# Edits to an antibody Fv directed at a MerR regulatory protein

The surface covered by this antibody Fv lay on a MerR regulatory protein from Actinomycetes and had two parts. One was a helix running into a loop, rich in methionine and small nonpolar residues, with an exposed aspartate and backbone groups open to hydrogen bonding. The other was a later helix that presented histidine, arginine and aspartate beside a patch of leucine and alanine.

Target sequence: MTERTRGVFAISVAADMVAMQIQNLRVYERRGLVDPDRTAGGTRLYSPADIDRLHRIRDLLAAGLNLAGIAEVLRLEDRVRRLEGEVERLRGRRTP

Starting Fv: VH: QVQLVQSGAEVKKPGASVKVSCKASGYTFTNYYINWMRQAPGQGLEWMGWIDSKNGETTYADKFQGRVTFTLDTSISTAYMELSRLRSDDTAVYYCARAPRGSYSNEADKWGQGTLVTVSS VL: DVVMTQSPLSLPVTLGQPASISCRSSQSLENKNGISLLHWYLQKPGQSPQLLIYLASRRGWGVPDRFSGSGSGTDFTLKISRVEAEDVGVYYCMQGLQSPSTFGQGTKLEIK

Backbone model:
């Protein structure tokens, strides 16, 4: 778990950071577009990477996609990221 | 391809009304608010208000309250702006523009081509 | 209403050179968490406006990276790192914090 993936922002803070209403973030979570951390008490905590994903959702909406299409794009982008990381590991590339 | 296509230019006399249409295509209509702006010849932009394309809720700028009405026909992904009791200083290009529903910052990311309304006696 | 003031109002620029446009608001545009609800648009000659920058510093979809926005609170800057012929037009800042949304008076960018 990196610093960018650790949940730190309550939903109200995350919503303000992207200038969106809280109910839209809940819709995106319910649709699987964003998956924030939860405290032991069940409180949502958004990470810096989650904020980037919310902005990505906005960009994809601007391109004309509906939420189902956005879900597919995000899924594919996540898969590309994982595969690129595996290629780096197999080539023996290491960060000191 | 995201498009907002507006109805053609209009020439009106003072005291009349005008109704401008804005037909959306290439995106889910109910995911956006529709803003209306205008631009008098050689002037800057002026916001008139918006309509929520999902539920029809409207907000009008105080300057236009009582003279402007926004409506929808969601079956054809079209928004309408009607301005009544026209005056010569209502001569302007009128624009529709969408902003993401759920955003409260009103970043209008796609604009129609504009509709010139000329009010002259 | 929030008054938006741009400077300069006319900006002649040599092709390939940088350009900078200032926008000031009569009150802070920050939401409760310090994000400024300030947007930049370009209206090319004979065209409708197009979004360049939203939330002070984020580029709109498809906007080239030679455009950048900065600033917060009441003072904002749009920069073009290398002006191209297609950048000619009128630039507007707009605030989205308070109703009515309001625009600056515009900055006309021209090639010398």
């Amino acid at each position: 778990m990196t610093e960018r993936t650790r949940g730190v922002f309550a939903i109200s803070v995350a919503a303000d950071m992207v200038a969106m209403q809280i109910q839209n973030l809940r819709v995106y979570e319910r649709r699987g577009l964003v998956d924030p951390d939860r405290t032991a008490g069940g409180t949502r905590l958004y990470s810096p990477a989650d904020i980037d994903r919310l902005h990505r959702i906005r960009d994809l909406l601007a391109a004309g996609l509906n939420l189902a299409g956005i879900a597919e794009v995000l899924r594919l982008e996540d898969r590309v990221r994982r595969l690129e990381g595996e290629v780096e590991r197999l080539r023996g590339r290491r960060t000191p | 391809q995201v498009q907002l296509v507006q109805s053609g230019a209009e020439v009106k006399k003072p005291g009349a009304s005008v109704k401008v249409s804005c037909k959306a295509s290439g995106y889910t209509f109910t995911n956006y608010y529709i803003n209306w702006m205008r631009q008098a010849p050689g002037q800057g932009l002026e916001w008139m208000g918006w309509i929520d394309s999902k539920n029809g809720e409207t907000t009008y700028a105080d300057k236009f309250q009582g003279r402007v009405t926004f409506t929808l026909d969601t079956s054809i992904s079209t928004a309408y702006m009607e301005l009544s009791r026209l005056r010569s200083d209502d001569t302007a290009v009128y624009y529709c523009a969408r902003a993401p529903r759920g955003s409260y910052s009103n970043e209008a990311d796609k604009w129609g081509q504009g509709t010139l309304v000329t009010v002259s006696s | 209403d929030v008054v938006m003031t741009q400077s300069p109002l006319s900006l002649p620029v040599t092709l390939g050179q940088p350009a900078s446009i200032s926008c000031r608001s009569s009150q802070s545009l920050e939401n409760k968490n310090g994000i400024s609800l300030l947007h930049w648009y370009l209206q090319k000659p004979g065209q409708s406006p197009q979004l360049l920058i939203y939330l002070a510093s984020r580029r709109g979809w498809g906007v080239p990276d030679r455009f950048s926005g900065s600033g917060s609170g009441t003072d904002f800057t749009l920069k073009i790192s290398r002006v191209e012929a297609e950048d000619v037009g009128v630039y507007y800042c707009m605030q989205g914090l308070q109703s009515p949304s309001t625009f600056g008076q515009g900055t006309k960018l021209e090639i010398k």

Residues were numbered sequentially along each chain, not by an antibody numbering scheme. All structures and changes in binding were computed, and none was measured.

In the starting model, heavy-chain CDR-H3 followed the target from Asp16 to Asn24, and heavy-chain Glu107 formed a salt bridge with target Arg58. Heavy-chain Tyr32 and Arg98 hydrogen-bonded to the backbone of target Ala62. Light-chain CDR-L1 covered target Val13, Asp16 and Met17, while CDR-L2 reached the helix bearing target His55. Each design was made from the running best and compared with it.

## Heavy-chain P100L

Heavy-chain Pro100, a CDR-H3 residue with no lasting target contact, was replaced by leucine. The edit was computed to be favorable and was carried forward.

Leu100 packed against target Arg58 and Leu61, and heavy-chain Ser103 gained a hydrogen bond to that arginine. The longer nonpolar side chain probably covered surface that proline could not reach. This apparently outweighed the packing lost by heavy-chain Tyr32 and by light-chain Tyr54 and Leu55.

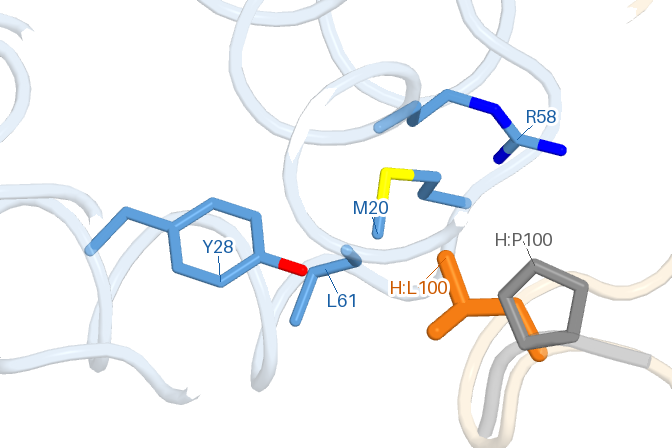
Heavy-chain P100L, with the old side chain in gray, the new one in orange, and target Met20, Tyr28, Arg58 and Leu61 in blue. Dashes in these pictures mark polar contacts in a single prediction; a bond that most other predictions lack is treated as absent in the text.

## Heavy-chain S103G

Glycine replaced heavy-chain Ser103, which hydrogen-bonded from CDR-H3 to target Arg58 and the backbone of target Ala19. This change was computed to be unfavorable, so serine stayed.

Gly103 only grazed target Ala19 and Met20. Neighboring heavy-chain Arg101 and Gly102 lost their backbone hydrogen bonds to the target, and heavy-chain Leu100 came away from target Leu61. The spread of these losses suggested that removing the hydroxyl and adding backbone freedom had loosened the loop.

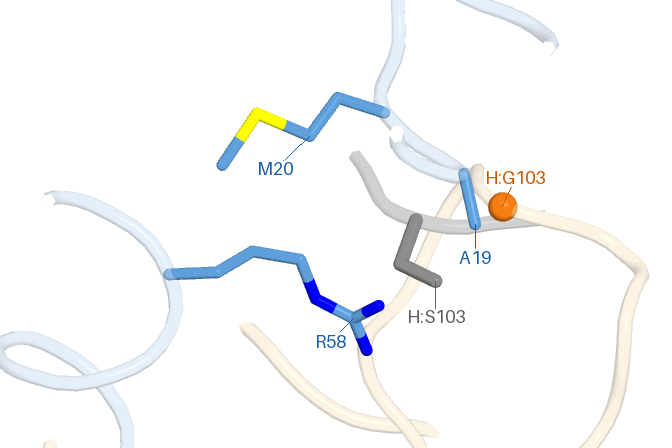
Heavy-chain S103G with target Ala19, Met20 and Arg58.

## Light-chain Y54S

The light-chain framework residue Tyr54, by then only brushing target His55, Arg58 and Asp59, became serine. The computed effect was about neutral, and the running best was unchanged.

Ser54 made no persistent contact, while heavy-chain Leu100 gained packing against target Met20. The aromatic ring seemed to contribute little in this setting.

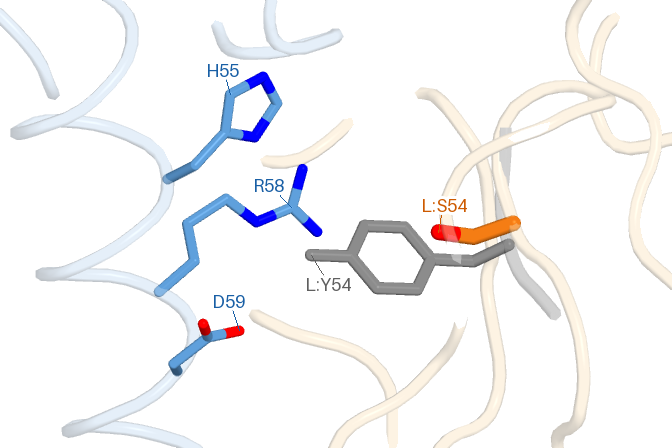
Light-chain Y54S with target His55, Arg58 and Asp59.

## Heavy-chain Y104L

Heavy-chain Tyr104 in CDR-H3 was changed to leucine. The tyrosine had hydrogen-bonded to target Asp16, rested against target Asp16, Ala19 and Met20, and paired its backbone with that of Ala19. Leucine was computed to be favorable and entered the running best.

Leu104 kept the backbone pairing and lay against target Ala19, Met20 and Gln21, leaving Asp16. Light-chain Tyr54 regained its packing on target Arg58 and its hydrogen bond to target Asp59, although heavy-chain Ser103 lost its bond to target Ala19 and light-chain Asn31 its packing on target Asp16. A compact aliphatic group may have fitted this largely nonpolar stretch better than a ring.

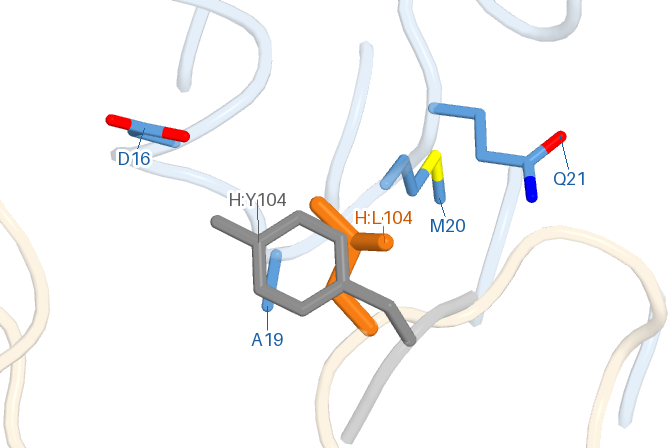
Heavy-chain Y104L with target Asp16, Ala19, Met20 and Gln21.

## Heavy-chain L100I and L104W, light-chain K32Y and Y54W

This design altered heavy-chain Leu100, which rested on target Leu61, and heavy-chain Leu104, which lay along target Ala19 to Gln21. It also altered light-chain Lys32, at the edge of target Asp16, and light-chain Tyr54, which engaged target Arg58 and Asp59. The combination was computed to be strongly unfavorable and was dropped.

No reliable binding pose emerged, so new contacts could not be assigned. Several bulkier aromatic groups may have crowded the interface, but no edit was isolated as the cause.

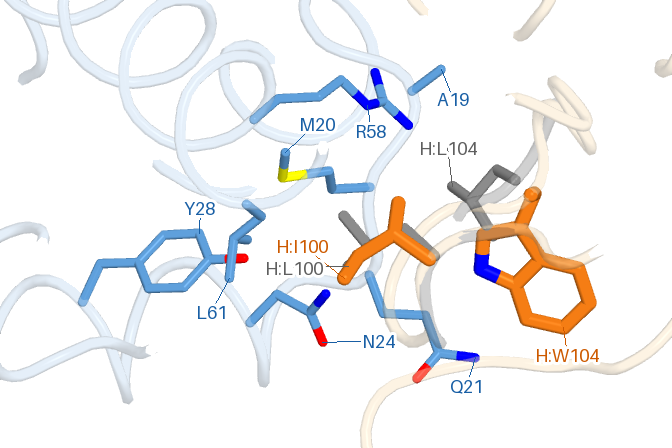
Heavy-chain L104W and L100I, laid onto the earlier design's pose, with target Ala19, Met20, Gln21, Arg58 and Leu61.

## Light-chain I35L

In CDR-L1, light-chain Ile35 packed against target Met17 and was exchanged for its isomer leucine. The exchange was computed to be unfavorable and was not kept.

Leu35 retained that contact and also reached target Val18 and Ala19, so the contacts did not explain the result. Branching close to the backbone, which leucine lacks, may have suited this position.

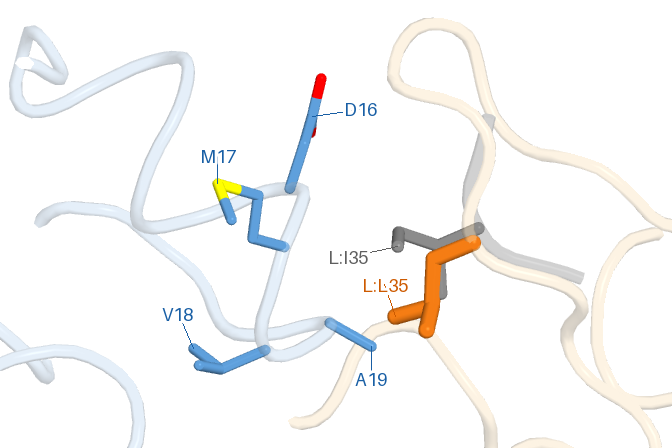
Light-chain I35L with target Asp16, Met17, Val18 and Ala19.

## Light-chain R58H

Histidine replaced light-chain Arg58, a CDR-L2 residue that both leaned on target His55 and hydrogen-bonded to it. Predicted binding was essentially unchanged, and arginine was retained.

His58 preserved the packing but not the hydrogen bond. Light-chain Tyr54 bonded to target His55 instead, light-chain Leu55 met target Val18, and heavy-chain Asp109 met target Ala62. These gains plausibly offset the loss.

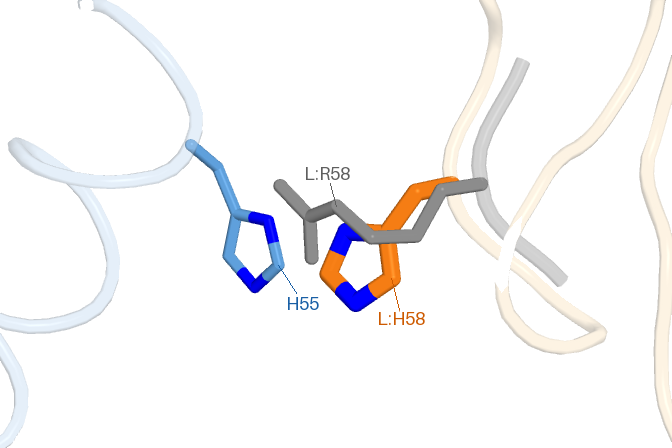
Light-chain R58H with target His55.

## Heavy-chain G102N and S105G, light-chain N31K and N33K

Before these edits, heavy-chain Gly102 paired its backbone with that of target Gln21, and heavy-chain Ser105 skimmed target Ala19 and Arg58. Light-chain Asn31 and Asn33 both hydrogen-bonded to target Asp16, with Asn33 also packing on it and on target Val13. Together the edits were computed to be highly unfavorable, and the running best stood.

The Fv could not be placed with confidence. Although lysines near an aspartate might seem complementary, any attraction evidently failed to make up for the set as a whole.

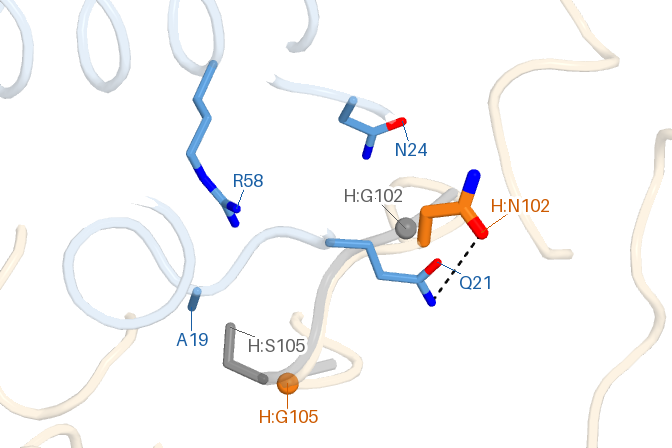
Heavy-chain G102N and S105G with target Ala19, Gln21, Asn24 and Arg58.

## Heavy-chain R101T, E107Y and D109G

Three charged CDR-H3 residues were made neutral. Heavy-chain Arg101 had bonded through its backbone to target Asn24, Glu107 had paired with target Arg58, and Asp109 had lightly touched target Ala62. The computed effect was large and unfavorable, and the design was set aside.

Its pose was uncertain. Removal of the salt bridge was a plausible contributor, though it could not be separated from the other changes.

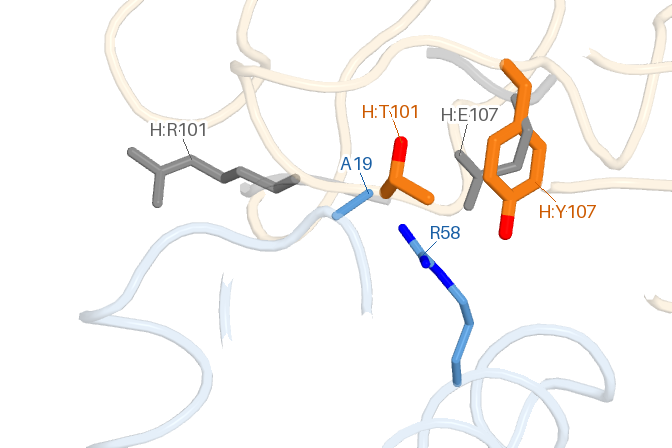
Heavy-chain R101T and E107Y, laid onto the earlier design's pose, with target Ala19 and Arg58.

## Heavy-chain S53A, light-chain N33Q and I35V

Heavy-chain Ser53 in CDR-H2 had no stable target contact. In CDR-L1, light-chain Asn33 lay against target Val13 and Asp16 and hydrogen-bonded to the latter, while light-chain Ile35 touched target Met17. Editing all three was computed to be favorable, and this design became the running best.

Light-chain Gln33 gave up the hydrogen bond but extended its packing to target Met17, which light-chain Val35 still touched. Heavy-chain Ala53 stayed out of contact. The longer glutamine and smaller, still β-branched valine may have fitted well around the methionine, but their separate contributions were unknown.

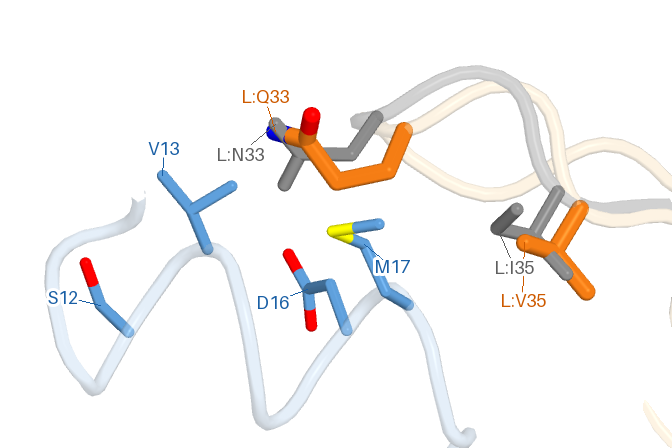
Light-chain N33Q and I35V with target Ser12, Val13, Asp16 and Met17.

## Heavy-chain Y33N and A108L, light-chain Y54L and S101D

Of the residues edited here, only light-chain Tyr54 was closely engaged, packing on target Arg58 and hydrogen-bonding to target Asp59. Heavy-chain Tyr33 in CDR-H1 grazed target Gln21, while heavy-chain Ala108 in CDR-H3 and light-chain Ser101 in CDR-L3 had no regular target partner. The set was computed to be favorable, and all four edits were carried forward.

Light-chain Leu54 kept the packing without the hydrogen bond, and the other new residues made no sustained contact. Heavy-chain Tyr32 regained packing on target Leu61 and a bond to the target Ala62 backbone, whereas heavy-chain Ser103 lost its bond to target Arg58. The benefit may have come from a small resettling of the interface, with no single edit shown to be responsible.

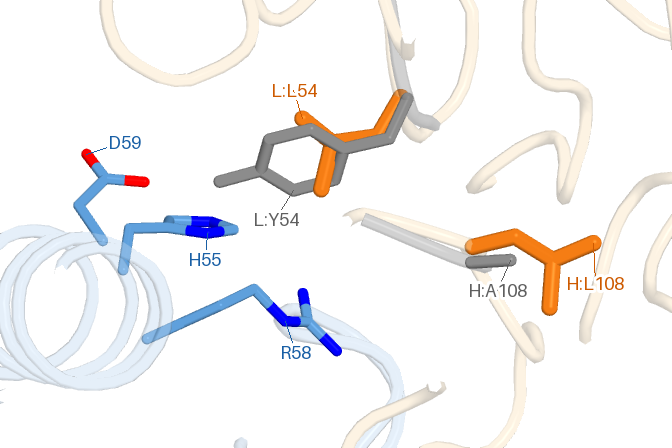
Light-chain Y54L and heavy-chain A108L with target His55, Arg58 and Asp59.

## Heavy-chain R98K, G102D and E107R, light-chain R58F

Each replaced residue had made a polar contact: heavy-chain Arg98 with the target Ala62 backbone, heavy-chain Gly102 with the target Gln21 backbone, heavy-chain Glu107 with target Arg58, and light-chain Arg58 with target His55. Computed to be very unfavorable, the design was not retained.

No dependable complex was obtained. E107R would have set a positive charge opposite the target's arginine, making repulsion one possible cause among several.

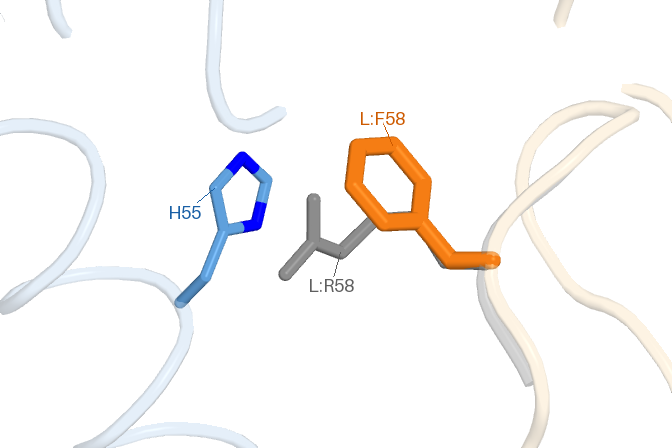
Light-chain R58F, laid onto the earlier design's pose, with target His55.

## Heavy-chain G102N

Heavy-chain Gly102, whose backbone bonded to that of target Gln21, became asparagine, this time with no accompanying edit. The change was computed to be strongly unfavorable, and glycine stayed.

Asn102 kept the backbone bond and added packing on target Gln21, and heavy-chain Glu107 added packing on target Arg58. However, heavy-chain Tyr32 lost its packing on target Leu61 and its bond to target Ala62. These shifts did not readily explain so large a penalty. The loop may have needed a backbone shape or close approach that glycine allows most easily.

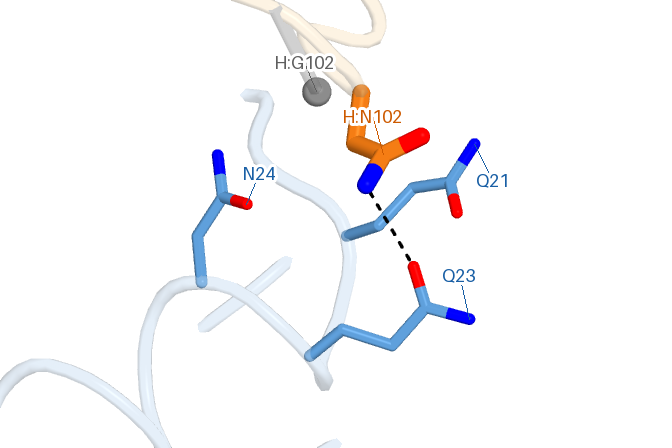
Heavy-chain G102N with target Gln21, Gln23 and Asn24.

## Heavy-chain L100F, R101P and E107G, light-chain Q33Y

Heavy-chain Leu100, Arg101 and Glu107 had contacted target Leu61, Asn24 and Arg58, respectively, and light-chain Gln33 had covered target Val13, Asp16 and Met17. Their joint replacement was computed to be unfavorable by a wide margin and was discarded.

The model gave no trustworthy pose. Proline restricts a backbone and glycine frees it, so CDR-H3 may have changed shape as well as losing its salt bridge.

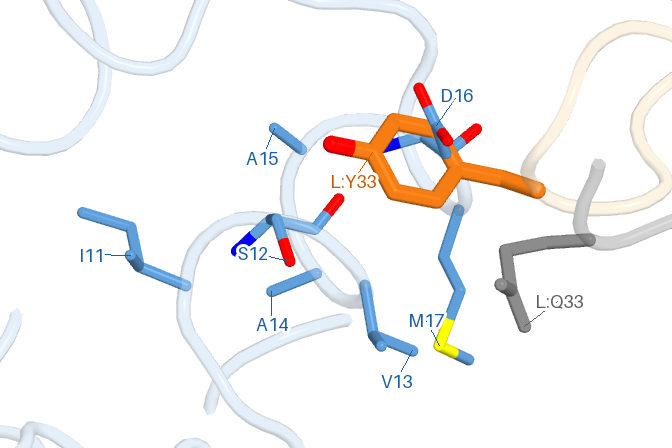
Light-chain Q33Y, laid onto the earlier design's pose, with target Ile11 through Met17.

## Heavy-chain L100I and D109E, light-chain R58Y

These edits affected heavy-chain Leu100 on target Leu61, heavy-chain Asp109 at the fringe of target Ala62, and light-chain Arg58 on target His55. The result was computed to be highly unfavorable, leaving the running best in place.

The pose was too uncertain to interpret. Both heavy-chain edits were chemically conservative, so either small differences in shape mattered greatly, the tyrosine was poorly accommodated, or the effects combined.

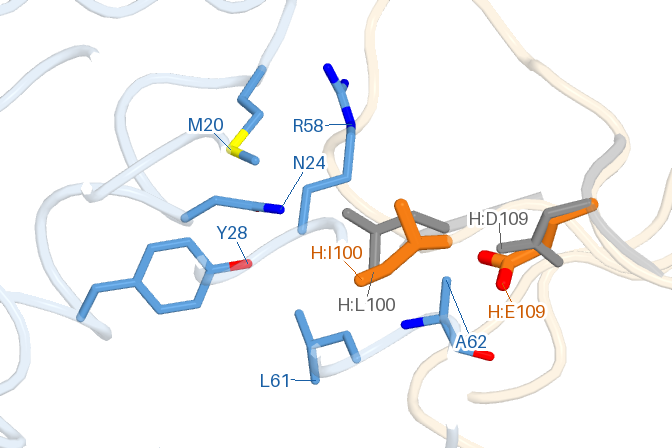
Heavy-chain L100I and D109E, laid onto the earlier design's pose, with target Met20, Arg58, Leu61 and Ala62.

## Heavy-chain Y32W and L100Y, light-chain R58L

Heavy-chain Tyr32 and Leu100 had both packed against target Leu61, with the tyrosine also bonding to the backbone of target Leu61 and Ala62. Light-chain Arg58 had engaged target His55. Changing all three was computed to be very unfavorable, and none of the edits was kept.

No clear binding mode was predicted. Two enlarged side chains may have competed for the space beside target Leu61, and tryptophan lacked the hydroxyl of tyrosine.

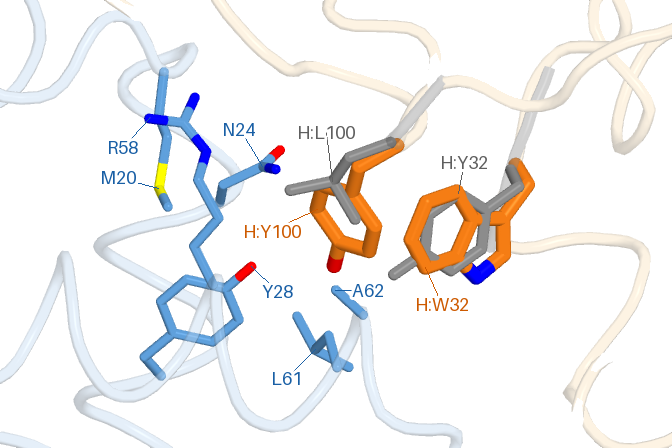
Heavy-chain L100Y and Y32W, laid onto the earlier design's pose, with target Met20, Tyr28, Arg58, Leu61 and Ala62.

## Heavy-chain L100F, L104Y and E107F, light-chain R58H

Aromatic residues replaced heavy-chain Leu100 at target Leu61, heavy-chain Leu104 along target Ala19 to Gln21, and heavy-chain Glu107 opposite target Arg58. Light-chain Arg58, at target His55, again became histidine. A large unfavorable change was computed, and the design was dropped.

Its placement on the target was unreliable. Because light-chain R58H alone had been about neutral in an earlier background, the added bulk and lost charge in CDR-H3 were the likelier causes.

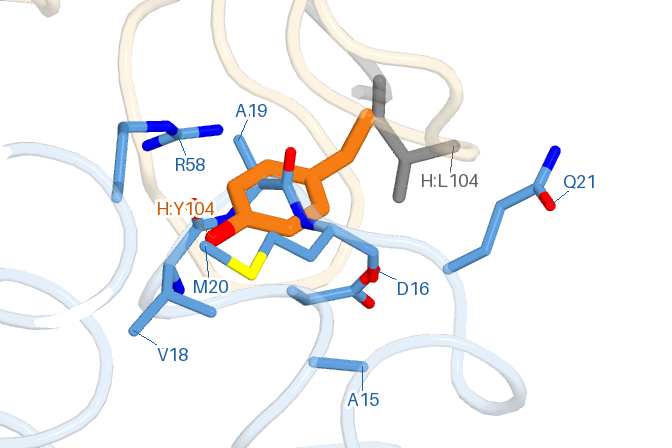
Heavy-chain L104Y, laid onto the earlier design's pose, with target Asp16, Ala19, Met20 and Gln21.

## Heavy-chain G26S, G102I, S103E and E107P

Heavy-chain Gly26 in CDR-H1 had brushed target Gly64. In heavy-chain CDR-H3, Gly102 had bonded to the target Gln21 backbone, Ser103 had lightly touched target Ala19 and Arg58, and Glu107 had formed the salt bridge. The four edits were computed to be strongly unfavorable and were not adopted.

The complex could not be modelled with confidence. The result was consistent with a need for glycine at heavy-chain position 102, although the other edits could also have contributed.

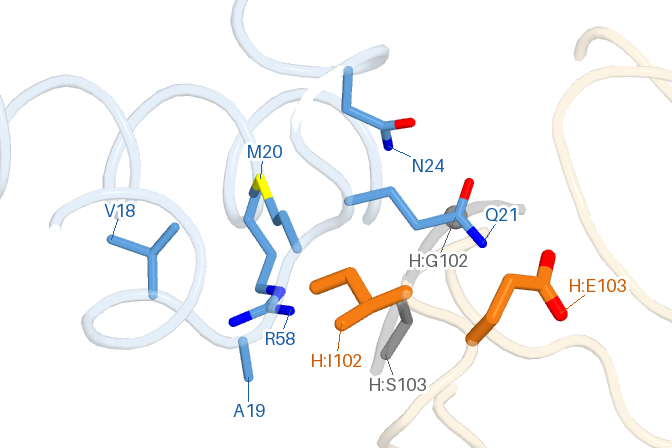
Heavy-chain G102I and S103E, laid onto the earlier design's pose, with target Ala19, Met20, Gln21, Asn24 and Arg58.

## The final design

The best design overall carried heavy-chain Y33N, S53A, P100L, Y104L and A108L with light-chain N33Q, I35V, Y54L and S101D. Its binding was computed to be far more favorable than that of the starting Fv, and its interface was predicted with confidence.

Final Fv: VH: QVQLVQSGAEVKKPGASVKVSCKASGYTFTNYNINWMRQAPGQGLEWMGWIDAKNGETTYADKFQGRVTFTLDTSISTAYMELSRLRSDDTAVYYCARALRGSLSNELDKWGQGTLVTVSS VL: DVVMTQSPLSLPVTLGQPASISCRSSQSLENKQGVSLLHWYLQKPGQSPQLLILLASRRGWGVPDRFSGSGSGTDFTLKISRVEAEDVGVYYCMQGLQSPDTFGQGTKLEIK

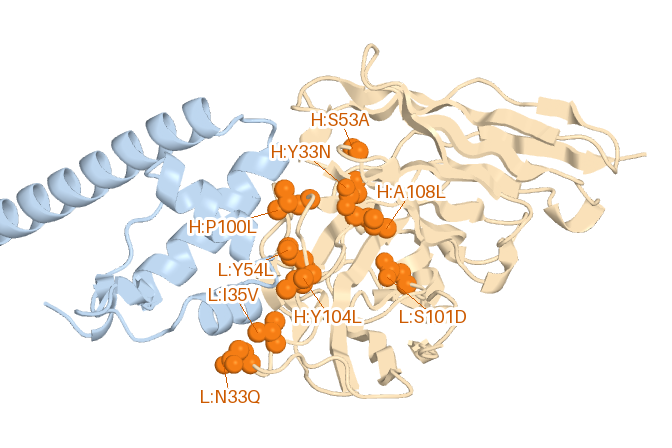
The whole final complex, with the target in pale blue, the binder in pale orange, and side chains that differ from the start as orange spheres.

## What the predictions favored against this target

The predictions favored a heavy-chain CDR-H3 whose backbone hydrogen-bonded to target Ala19, Gln21 and Asn24. Single edits gave the clearest evidence there: leucine was preferred to proline at position 100, against target Leu61, and to tyrosine at 104, against target Ala19 to Gln21. Glycine was preferred at 102 and serine at 103. Heavy-chain Glu107 supplied a negative charge for target Arg58, while heavy-chain Tyr32 and Arg98 supplied hydrogen bonds to the backbone near target Ala62. Every design replacing one of these three fared far worse, though always with other edits present.

On the light-chain side, the favored design placed Asn31 at the target Asp16 backbone, with Gln33 and β-branched Val35 around target Met17. Light-chain Leu55 and Trp61, which were never edited, covered target Ala19 and Ala63. Light-chain positions 54 and 58 were more tolerant, the former accepting tyrosine, serine or leucine and the latter arginine or histidine.

The predictions argued against asparagine at heavy-chain position 102, glycine at heavy-chain 103 and leucine at light-chain 35, and showed that added contacts alone did not ensure a gain. Less directly, they argued against isoleucine or aromatic residues at heavy-chain 100, and against removing or reversing the charge facing target Arg58.